# Side-chain swaps in a nanobody against an ArnR1-like winged helix-turn-helix protein

The site on this ArnR1-like winged helix-turn-helix domain-containing protein, from the TACK group, poses a mixed chemical problem. A binder must cover nonpolar helical side chains while accommodating nearby arginines, acidic residues and glycine-containing loops.

Target sequence: MSVLMDAHLRILRRLERAGPEGVVASELIPDRVAREFVLKYLASKGLIVRRRKFRGERVFITTKGLVLLRDYGDGVT

Starting nanobody sequence: DVQLQESGGGLVQAGGSLRLSCAASGSVSSLLAMGWWRQAPGKEREFVARIFDNGNKRLADSVKGRFTISIDSAENTLALQMNRLKPEDTAVYYCFAVKNTYYWGQGTQVTVSS

Structure prediction before any mutation:
Amino acid sequence: MSVLMDAHLRILRRLERAGPEGVVASELIPDRVAREFVLKYLASKGLIVRRRKFRGERVFITTKGLVLLRDYGDGVT
Amino acid sequence: DVQLQESGGGLVQAGGSLRLSCAASGSVSSLLAMGWWRQAPGKEREFVARIFDNGNKRLADSVKGRFTISIDSAENTLALQMNRLKPEDTAVYYCFAVKNTYYWGQGTQVTVSS
């Protein structure tokens, strides 16, 4: 069974919609402890990039993250 | 290395239809996705629709049922059929493609008058 959970796919889908603008990390995952664990995991798999910006840390989906959405995520048919 | 050229924008009355096109050229083999974003004056860019190379589509909730995204693989041309247009659909529409990174078109203006 996949090691990715529905919560991880939901995060990646939200980042896909944000595209090149990314999402502020605290808006993506409000809980500080969960945020660090989830973002560290996703970044370690190359699915996201974390960058510090003027308004705090922003998170961006990578091409590898998009490939995972293509293969596992259901879009509107 | 991927070039995108949008066309089909213009002025239309509310309730009308427009069809946007985006021709992709250059290193277009193995594109992962193509789609549309839009930006209205004074607002942030908004996702509209995307189609993956396996045919999976996603449309923003605000356009579901009114817009249809499709691709002509023979021409590498992306289309956005926009029906029942509303004034809030007024924006510059940008084509995008994903391969190793995002590639963007220059945008085409869509204006919907009430």

Residues are numbered sequentially along each chain, not by an antibody scheme. All structures here, and all gains, losses and ties, are computed estimates rather than measurements.

In the starting model, binder L32, F52, V98 and Y102 lie against the target helix bearing L66, V67, L69 and R70. Binder framework residues W37, F47 and W104 cover the target stretch from R17 to P20, while binder R45, R50 and D53 pair with target E21, E16 and R70, respectively. Each variant is made from, and compared with, the best design so far, called the incumbent.

## N56→R and Y102→W

By the model's reckoning, the variant with N56→R and Y102→W is a stronger binder than the starting design. In CDR2, N56 only grazes target R70, whereas the longer arginine hydrogen-bonds to that residue's backbone and rests against target G73. In CDR3, Y102 contacts target L66, while the broader tryptophan covers target G19 and P20. Binder N100 loses its backbone hydrogen bond to target T63. Neither swap can be credited separately, and both enter the incumbent.

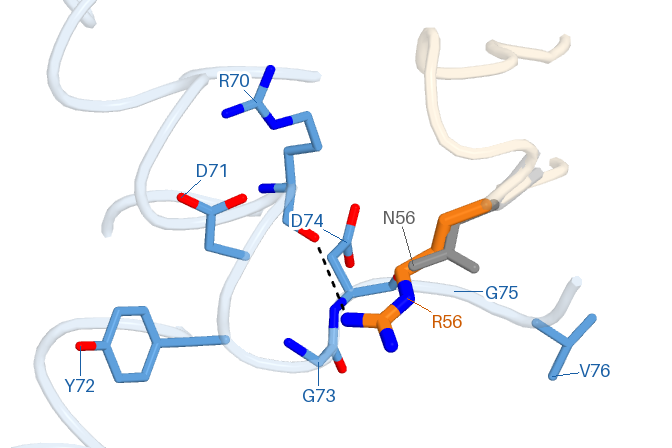
N56→R beside target residues R70 through V76, with the old side chain gray, the new one orange and the target residues blue. Throughout, dashed lines are the polar contacts of just the one model drawn; the text goes by what most predictions agree on, which may be fewer bonds.

## F52→S

F52→S is a probable impairment of predicted binding, and a large one. The CDR2 phenylalanine lies against target L69 and R70; with serine, the nanobody cannot be placed reliably. A small polar group presumably cannot replace the surface that the ring offers to the leucine and the arginine's aliphatic stem. F52 stays.

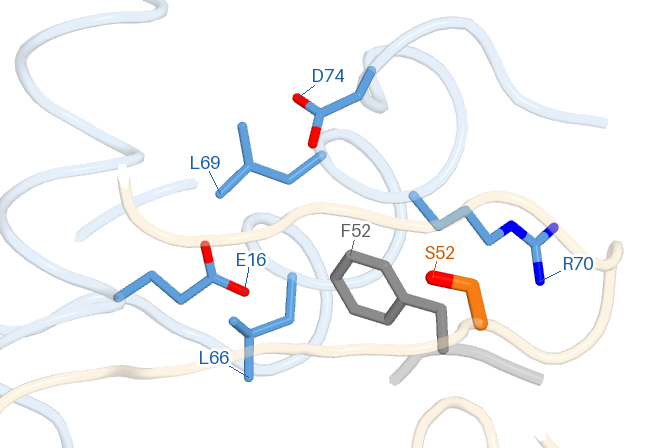
F52→S with target E16, L66, L69, R70 and D74.

## V98→L

The modelled interface after V98→L is plausibly less stable than the incumbent's. Both side chains meet target L66 from CDR3, so the extra carbon finds no new partner, and binder W37 loses contact with target P20. Leucine may be too bulky for a space that valine already fills. Valine is retained.

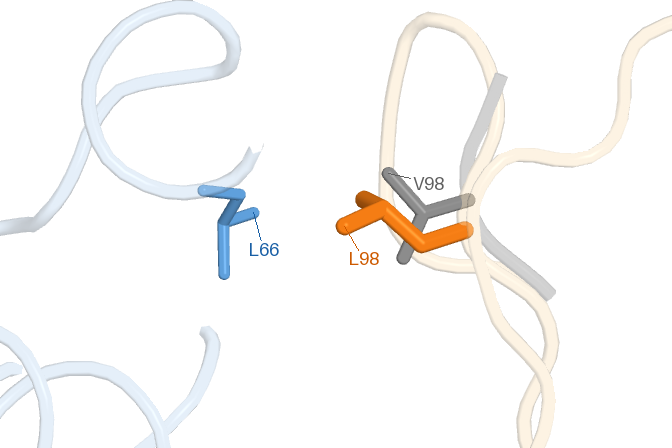
V98→L next to target L66.

## N100→G

The predicted binding outcome for N100→G, relative to the incumbent, is a wash. In CDR3, N100 only brushes target T63, while glycine forms a backbone hydrogen bond to it. That bond may be offset by the cost of ordering a more flexible loop. The asparagine side chain appears dispensable, but the incumbent keeps it.

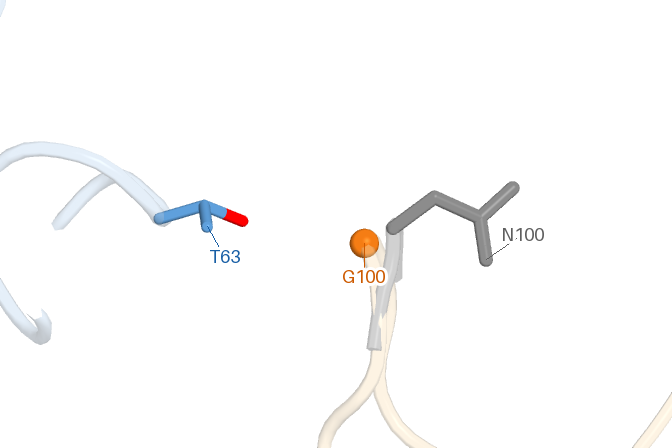
N100→G next to target T63.

## W102→F

The W102→F variant is computed to bind about as well as the incumbent. The smaller ring leaves target G19 and P20 for target T63 and L66. Binder F47 gains contact with target E16, and binder R56 reaches target V76 and hydrogen-bonds to the backbone of target G75. Binder N54 and R56, however, lose their hydrogen bonds to the target R70 backbone. These exchanges seem to balance, and W102 remains.

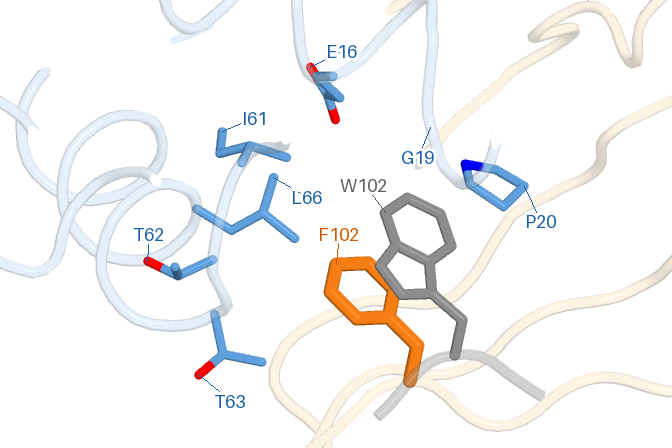
W102→F among target residues including G19, P20, T63 and L66.

## K57→L and K99→G

Together, K57→L and K99→G probably impair binding in the model. At CDR2 position 57, leucine preserves lysine's backbone-to-backbone hydrogen bond with target V76 and adds nonpolar contact with it. CDR3 position 99 scarcely reaches target T63 with either residue. Binder W37 trades target P20 for R17, and binder R56 gains a hydrogen bond to the target G73 backbone. These contacts do not clearly explain the decline, and neither swap is kept.

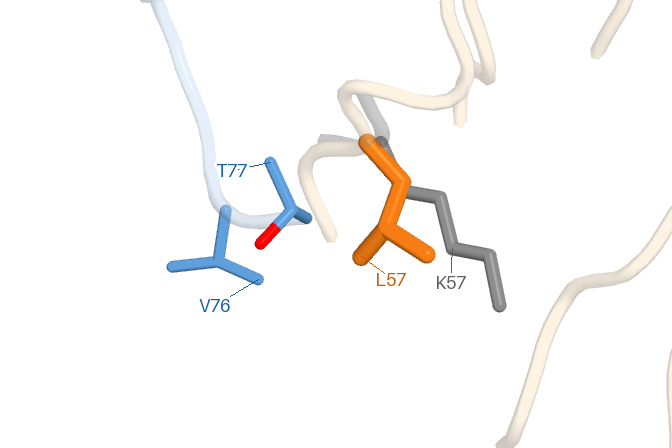
K57→L alongside target V76 and T77.

## R50→Y

After R50→Y, the predicted interface is plausibly far less stable. In the incumbent, this CDR2 arginine forms salt bridges with target E16 and D74, linking a helix and a loop. The tyrosine variant has no dependable bound arrangement, likely because a neutral ring cannot compensate those carboxylates. R50 is retained.

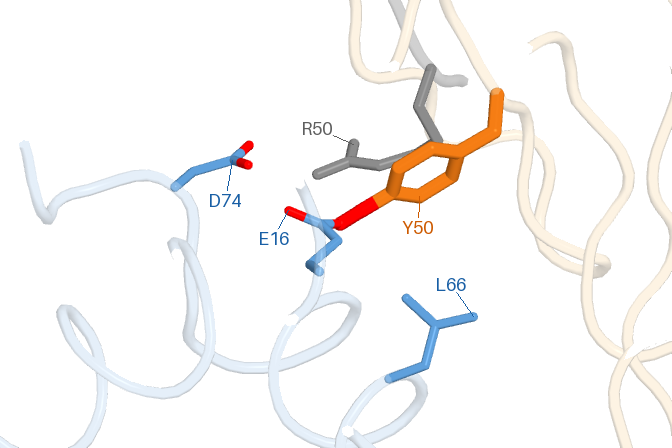
R50→Y with target E16, L66 and D74.

## R50→M and F52→M

Against the incumbent, the computed binding outcome for R50→M with F52→M is a large loss. The original residues supply the salt bridges to target E16 and D74 and the ring against target L69 and R70. Methionine offers neither charge nor a flat aromatic face, and the model settles on no convincing complex. The share of each swap is unknown, and both are discarded.

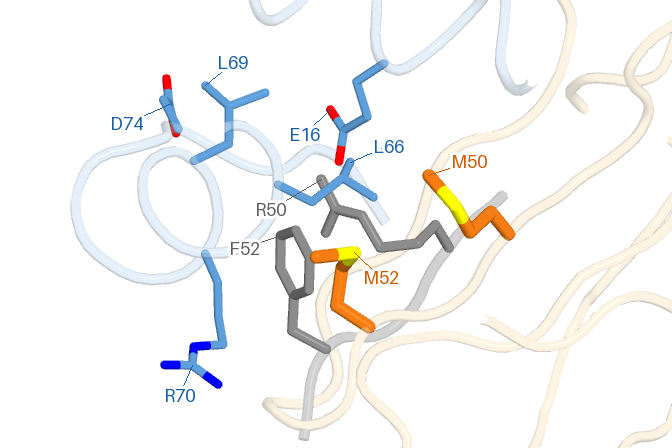
R50→M and F52→M with target E16, L66, L69, R70 and D74.

## D53→N

The model rates the D53→N variant a stronger binder than the incumbent. The CDR2 salt bridge to target R70 becomes a hydrogen bond from a neutral amide. Meanwhile, binder R56 gives up its hydrogen bond to the target R70 backbone, bonds instead to the backbone of target G73 and G75, and contacts target V76.

The benefit may come from this closer fit to the loop, or from an amide being cheaper to strip of water than a carboxylate. N53 is carried forward.

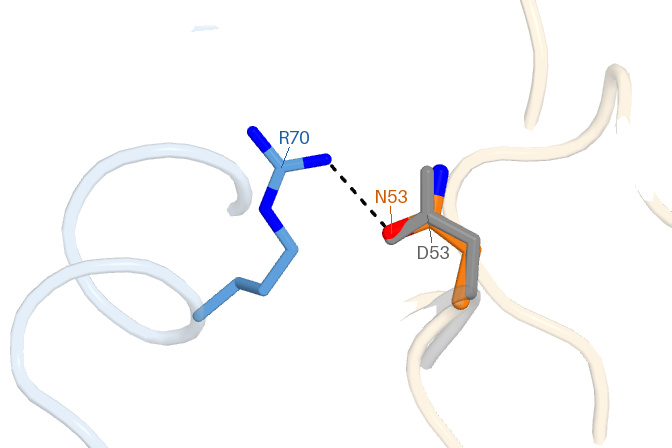
D53→N next to target R70.

## V98→L in the N53 background

On the updated incumbent, V98→L is a probable and severe impairment of modelled binding. Leucine again meets target L66, as valine does. This time binder R56 loses its hydrogen bonds to the target G73 and G75 backbone, along with its packing against G75, and bonds to the backbone of target R70 and D71. The secondary changes differ between backgrounds, but both suggest that extra bulk here shifts how the nanobody sits. V98 stays.

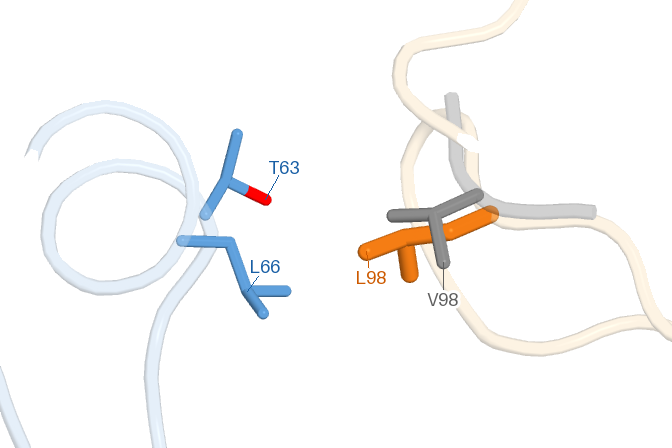
V98→L with target T63 and L66.

## A33→L

With A33→L, the computed interface is plausibly more stable. The CDR1 alanine has no consistent target contact, whereas leucine reaches target L66. Binder W102 also gains contact with L66, although binder W37 loses target A18 and G19. Fuller burial of the target leucine probably outweighs that cost: unlike the swap at binder position 98, this one adds bulk where a contact is missing. L33 joins the incumbent.

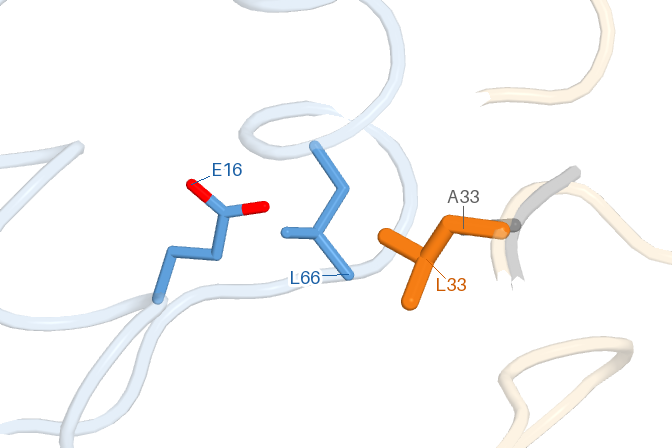
A33→L with target E16 and L66.

## F52→E

Compared with the incumbent, the expected binding outcome for F52→E is a heavy loss. The ring that covers target L69 and R70 is removed, and no reliable docking remains. Although glutamate could in principle pair with target R70, it would put charge into a nonpolar contact near the acidic target residues E16 and D74, which is probably costly. The swap is dropped.

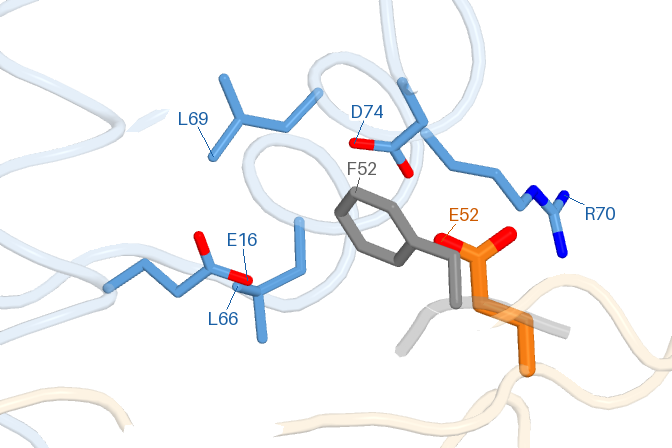
F52→E amid target E16, L66, L69, R70 and D74.

## F52→Y and R58→W

By the model's estimate, the variant with F52→Y and R58→W is a weaker binder than the incumbent. Tyrosine keeps contact with target R70, exchanges target L69 for L66, and hydrogen-bonds to target E16. Also in CDR2, R58 lies against the like-charged target R13 but forms a salt bridge with target D74; tryptophan leaves both for target R17.

Binder R50 also loses its salt bridge to target D74, binder R56 moves from target G73 to the R70 backbone, and binder W37 gains target G19. Leaving D74 without these partners may outweigh the relief of repulsion, though the swaps cannot be judged apart. Neither is kept.

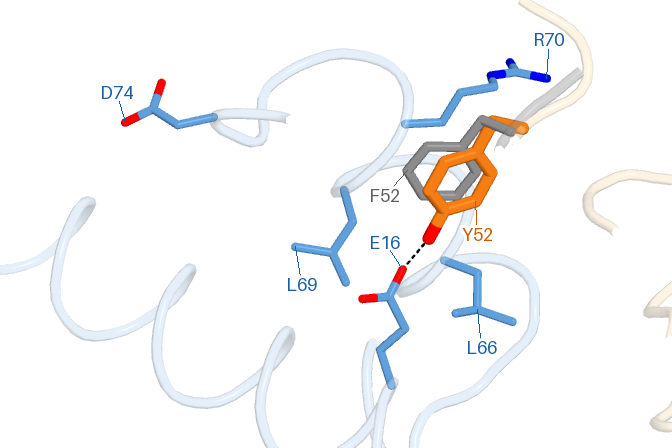
F52→Y with target E16, L66, L69, R70 and D74.

## N100→Y

For predicted binding, N100→Y is a probable wash. Where asparagine only skims target T63, tyrosine makes a backbone hydrogen bond to it, as glycine does, and its ring finds no steady partner. Similar results with such different side chains suggest that this CDR3 position is permissive. The incumbent is unchanged.

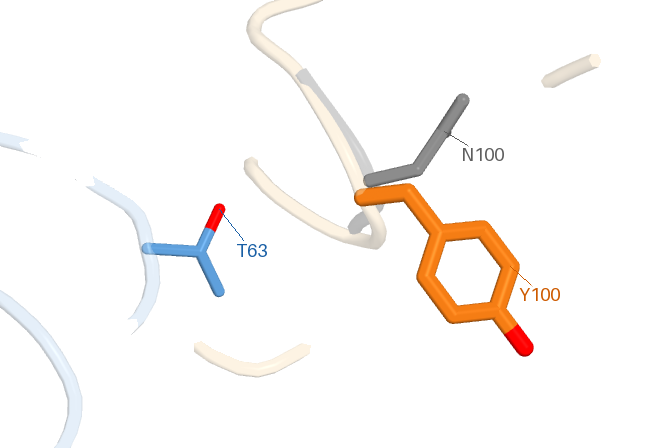
N100→Y next to target T63.

## L32→Y and K57→R

The modelled interface after L32→Y and K57→R is plausibly much less stable. In the incumbent, CDR1 L32 nestles among target L66, V67 and R70, and binder K57 shares a backbone hydrogen bond with target V76. The variant cannot be positioned with confidence. Crowding by tyrosine is a reasonable suspicion, since the other swap preserves charge, but neither is tested alone. Both are discarded.

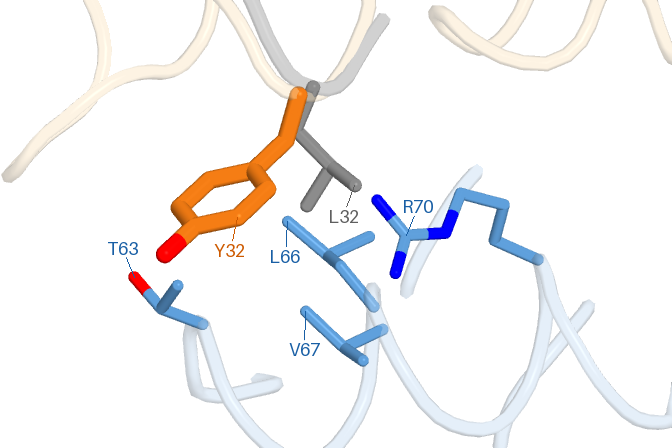
L32→Y with target T63, L66, V67 and R70.

## L32→Q

The predicted binding outcome for L32→Q is a large loss relative to the incumbent. Leucine contacts target L66, V67 and R70, while the glutamine variant yields no trustworthy complex. The side chains are broadly similar in size, so this single swap suggests that the site needs leucine's nonpolar character, its branched shape or both. L32 stays.

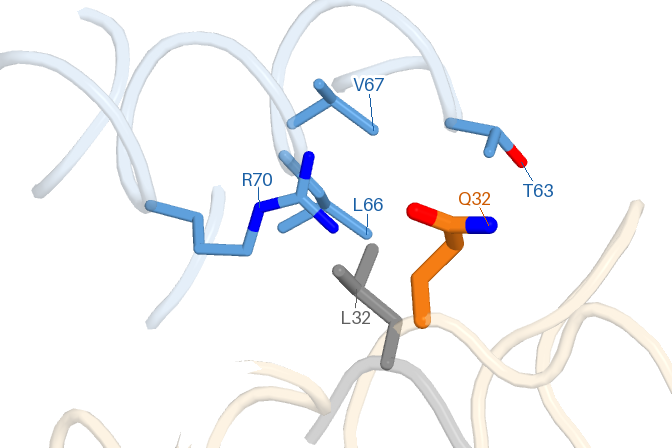
L32→Q amid target T63, L66, V67 and R70.

## L32→F and F52→M

As modelled, the variant with L32→F and F52→M is a far weaker binder than the incumbent. The original pair covers target L66, V67, L69 and R70, and the replacements leave the binding geometry uncertain. Both are still hydrophobic, which suggests that shape also matters along this helix, although neither can be blamed individually. The incumbent stands.

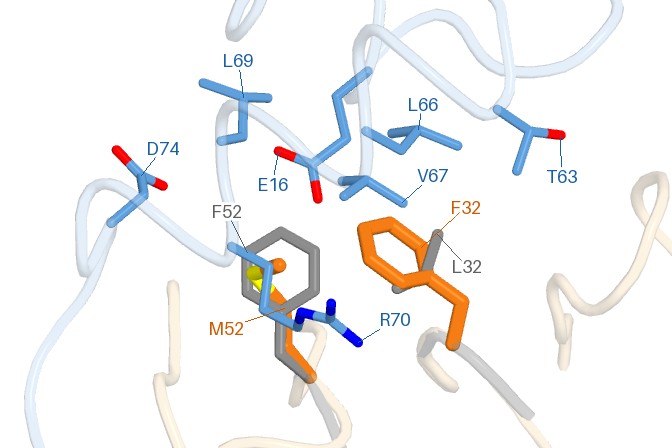
L32→F and F52→M, overlaid on the earlier design's pose, with target residues including L66, V67, L69 and R70.

## The resulting design

The best design overall carries A33→L, D53→N, N56→R and Y102→W. It is predicted to bind far better than the starting nanobody, and its interface is modelled with confidence.

Final sequence: DVQLQESGGGLVQAGGSLRLSCAASGSVSSLLLMGWWRQAPGKEREFVARIFNNGRKRLADSVKGRFTISIDSAENTLALQMNRLKPEDTAVYYCFAVKNTWYWGQGTQVTVSS

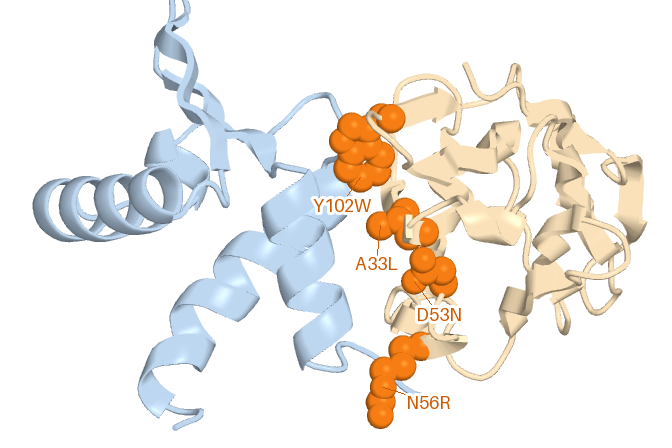
The whole final complex, with the target pale blue, the binder pale orange and the side chains that differ from the start as orange spheres.

## What this target wants from a binder

The predictions favor closely fitted nonpolar cover for the target helix from L66 to R70: leucines at binder positions 32 and 33, phenylalanine at 52 and a compact valine at 98. An aromatic residue at binder position 102 borders this patch, with tryptophan and phenylalanine about equal where compared. Binder W37 and W104 cover target P20, and binder R45 pairs with target E21, though these framework positions are untested.

Around that core, the favored design uses arginine at binder position 50 to bridge target E16 and D74, with binder R58 also serving D74. Arginine at binder position 56 follows the target loop from G73 to T77, and neutral asparagine at 53 is preferred to aspartate opposite target R70. Binder position 100 tolerates both glycine and tyrosine.

The predictions disfavor serine or glutamate at binder position 52, glutamine at 32, leucine at 98 and loss of the arginine at 50. Larger rings at 32, methionine or tyrosine at 52, tryptophan at 58, and leucine at 57 with glycine at 99 also warrant caution, although the evidence against them comes only from paired swaps.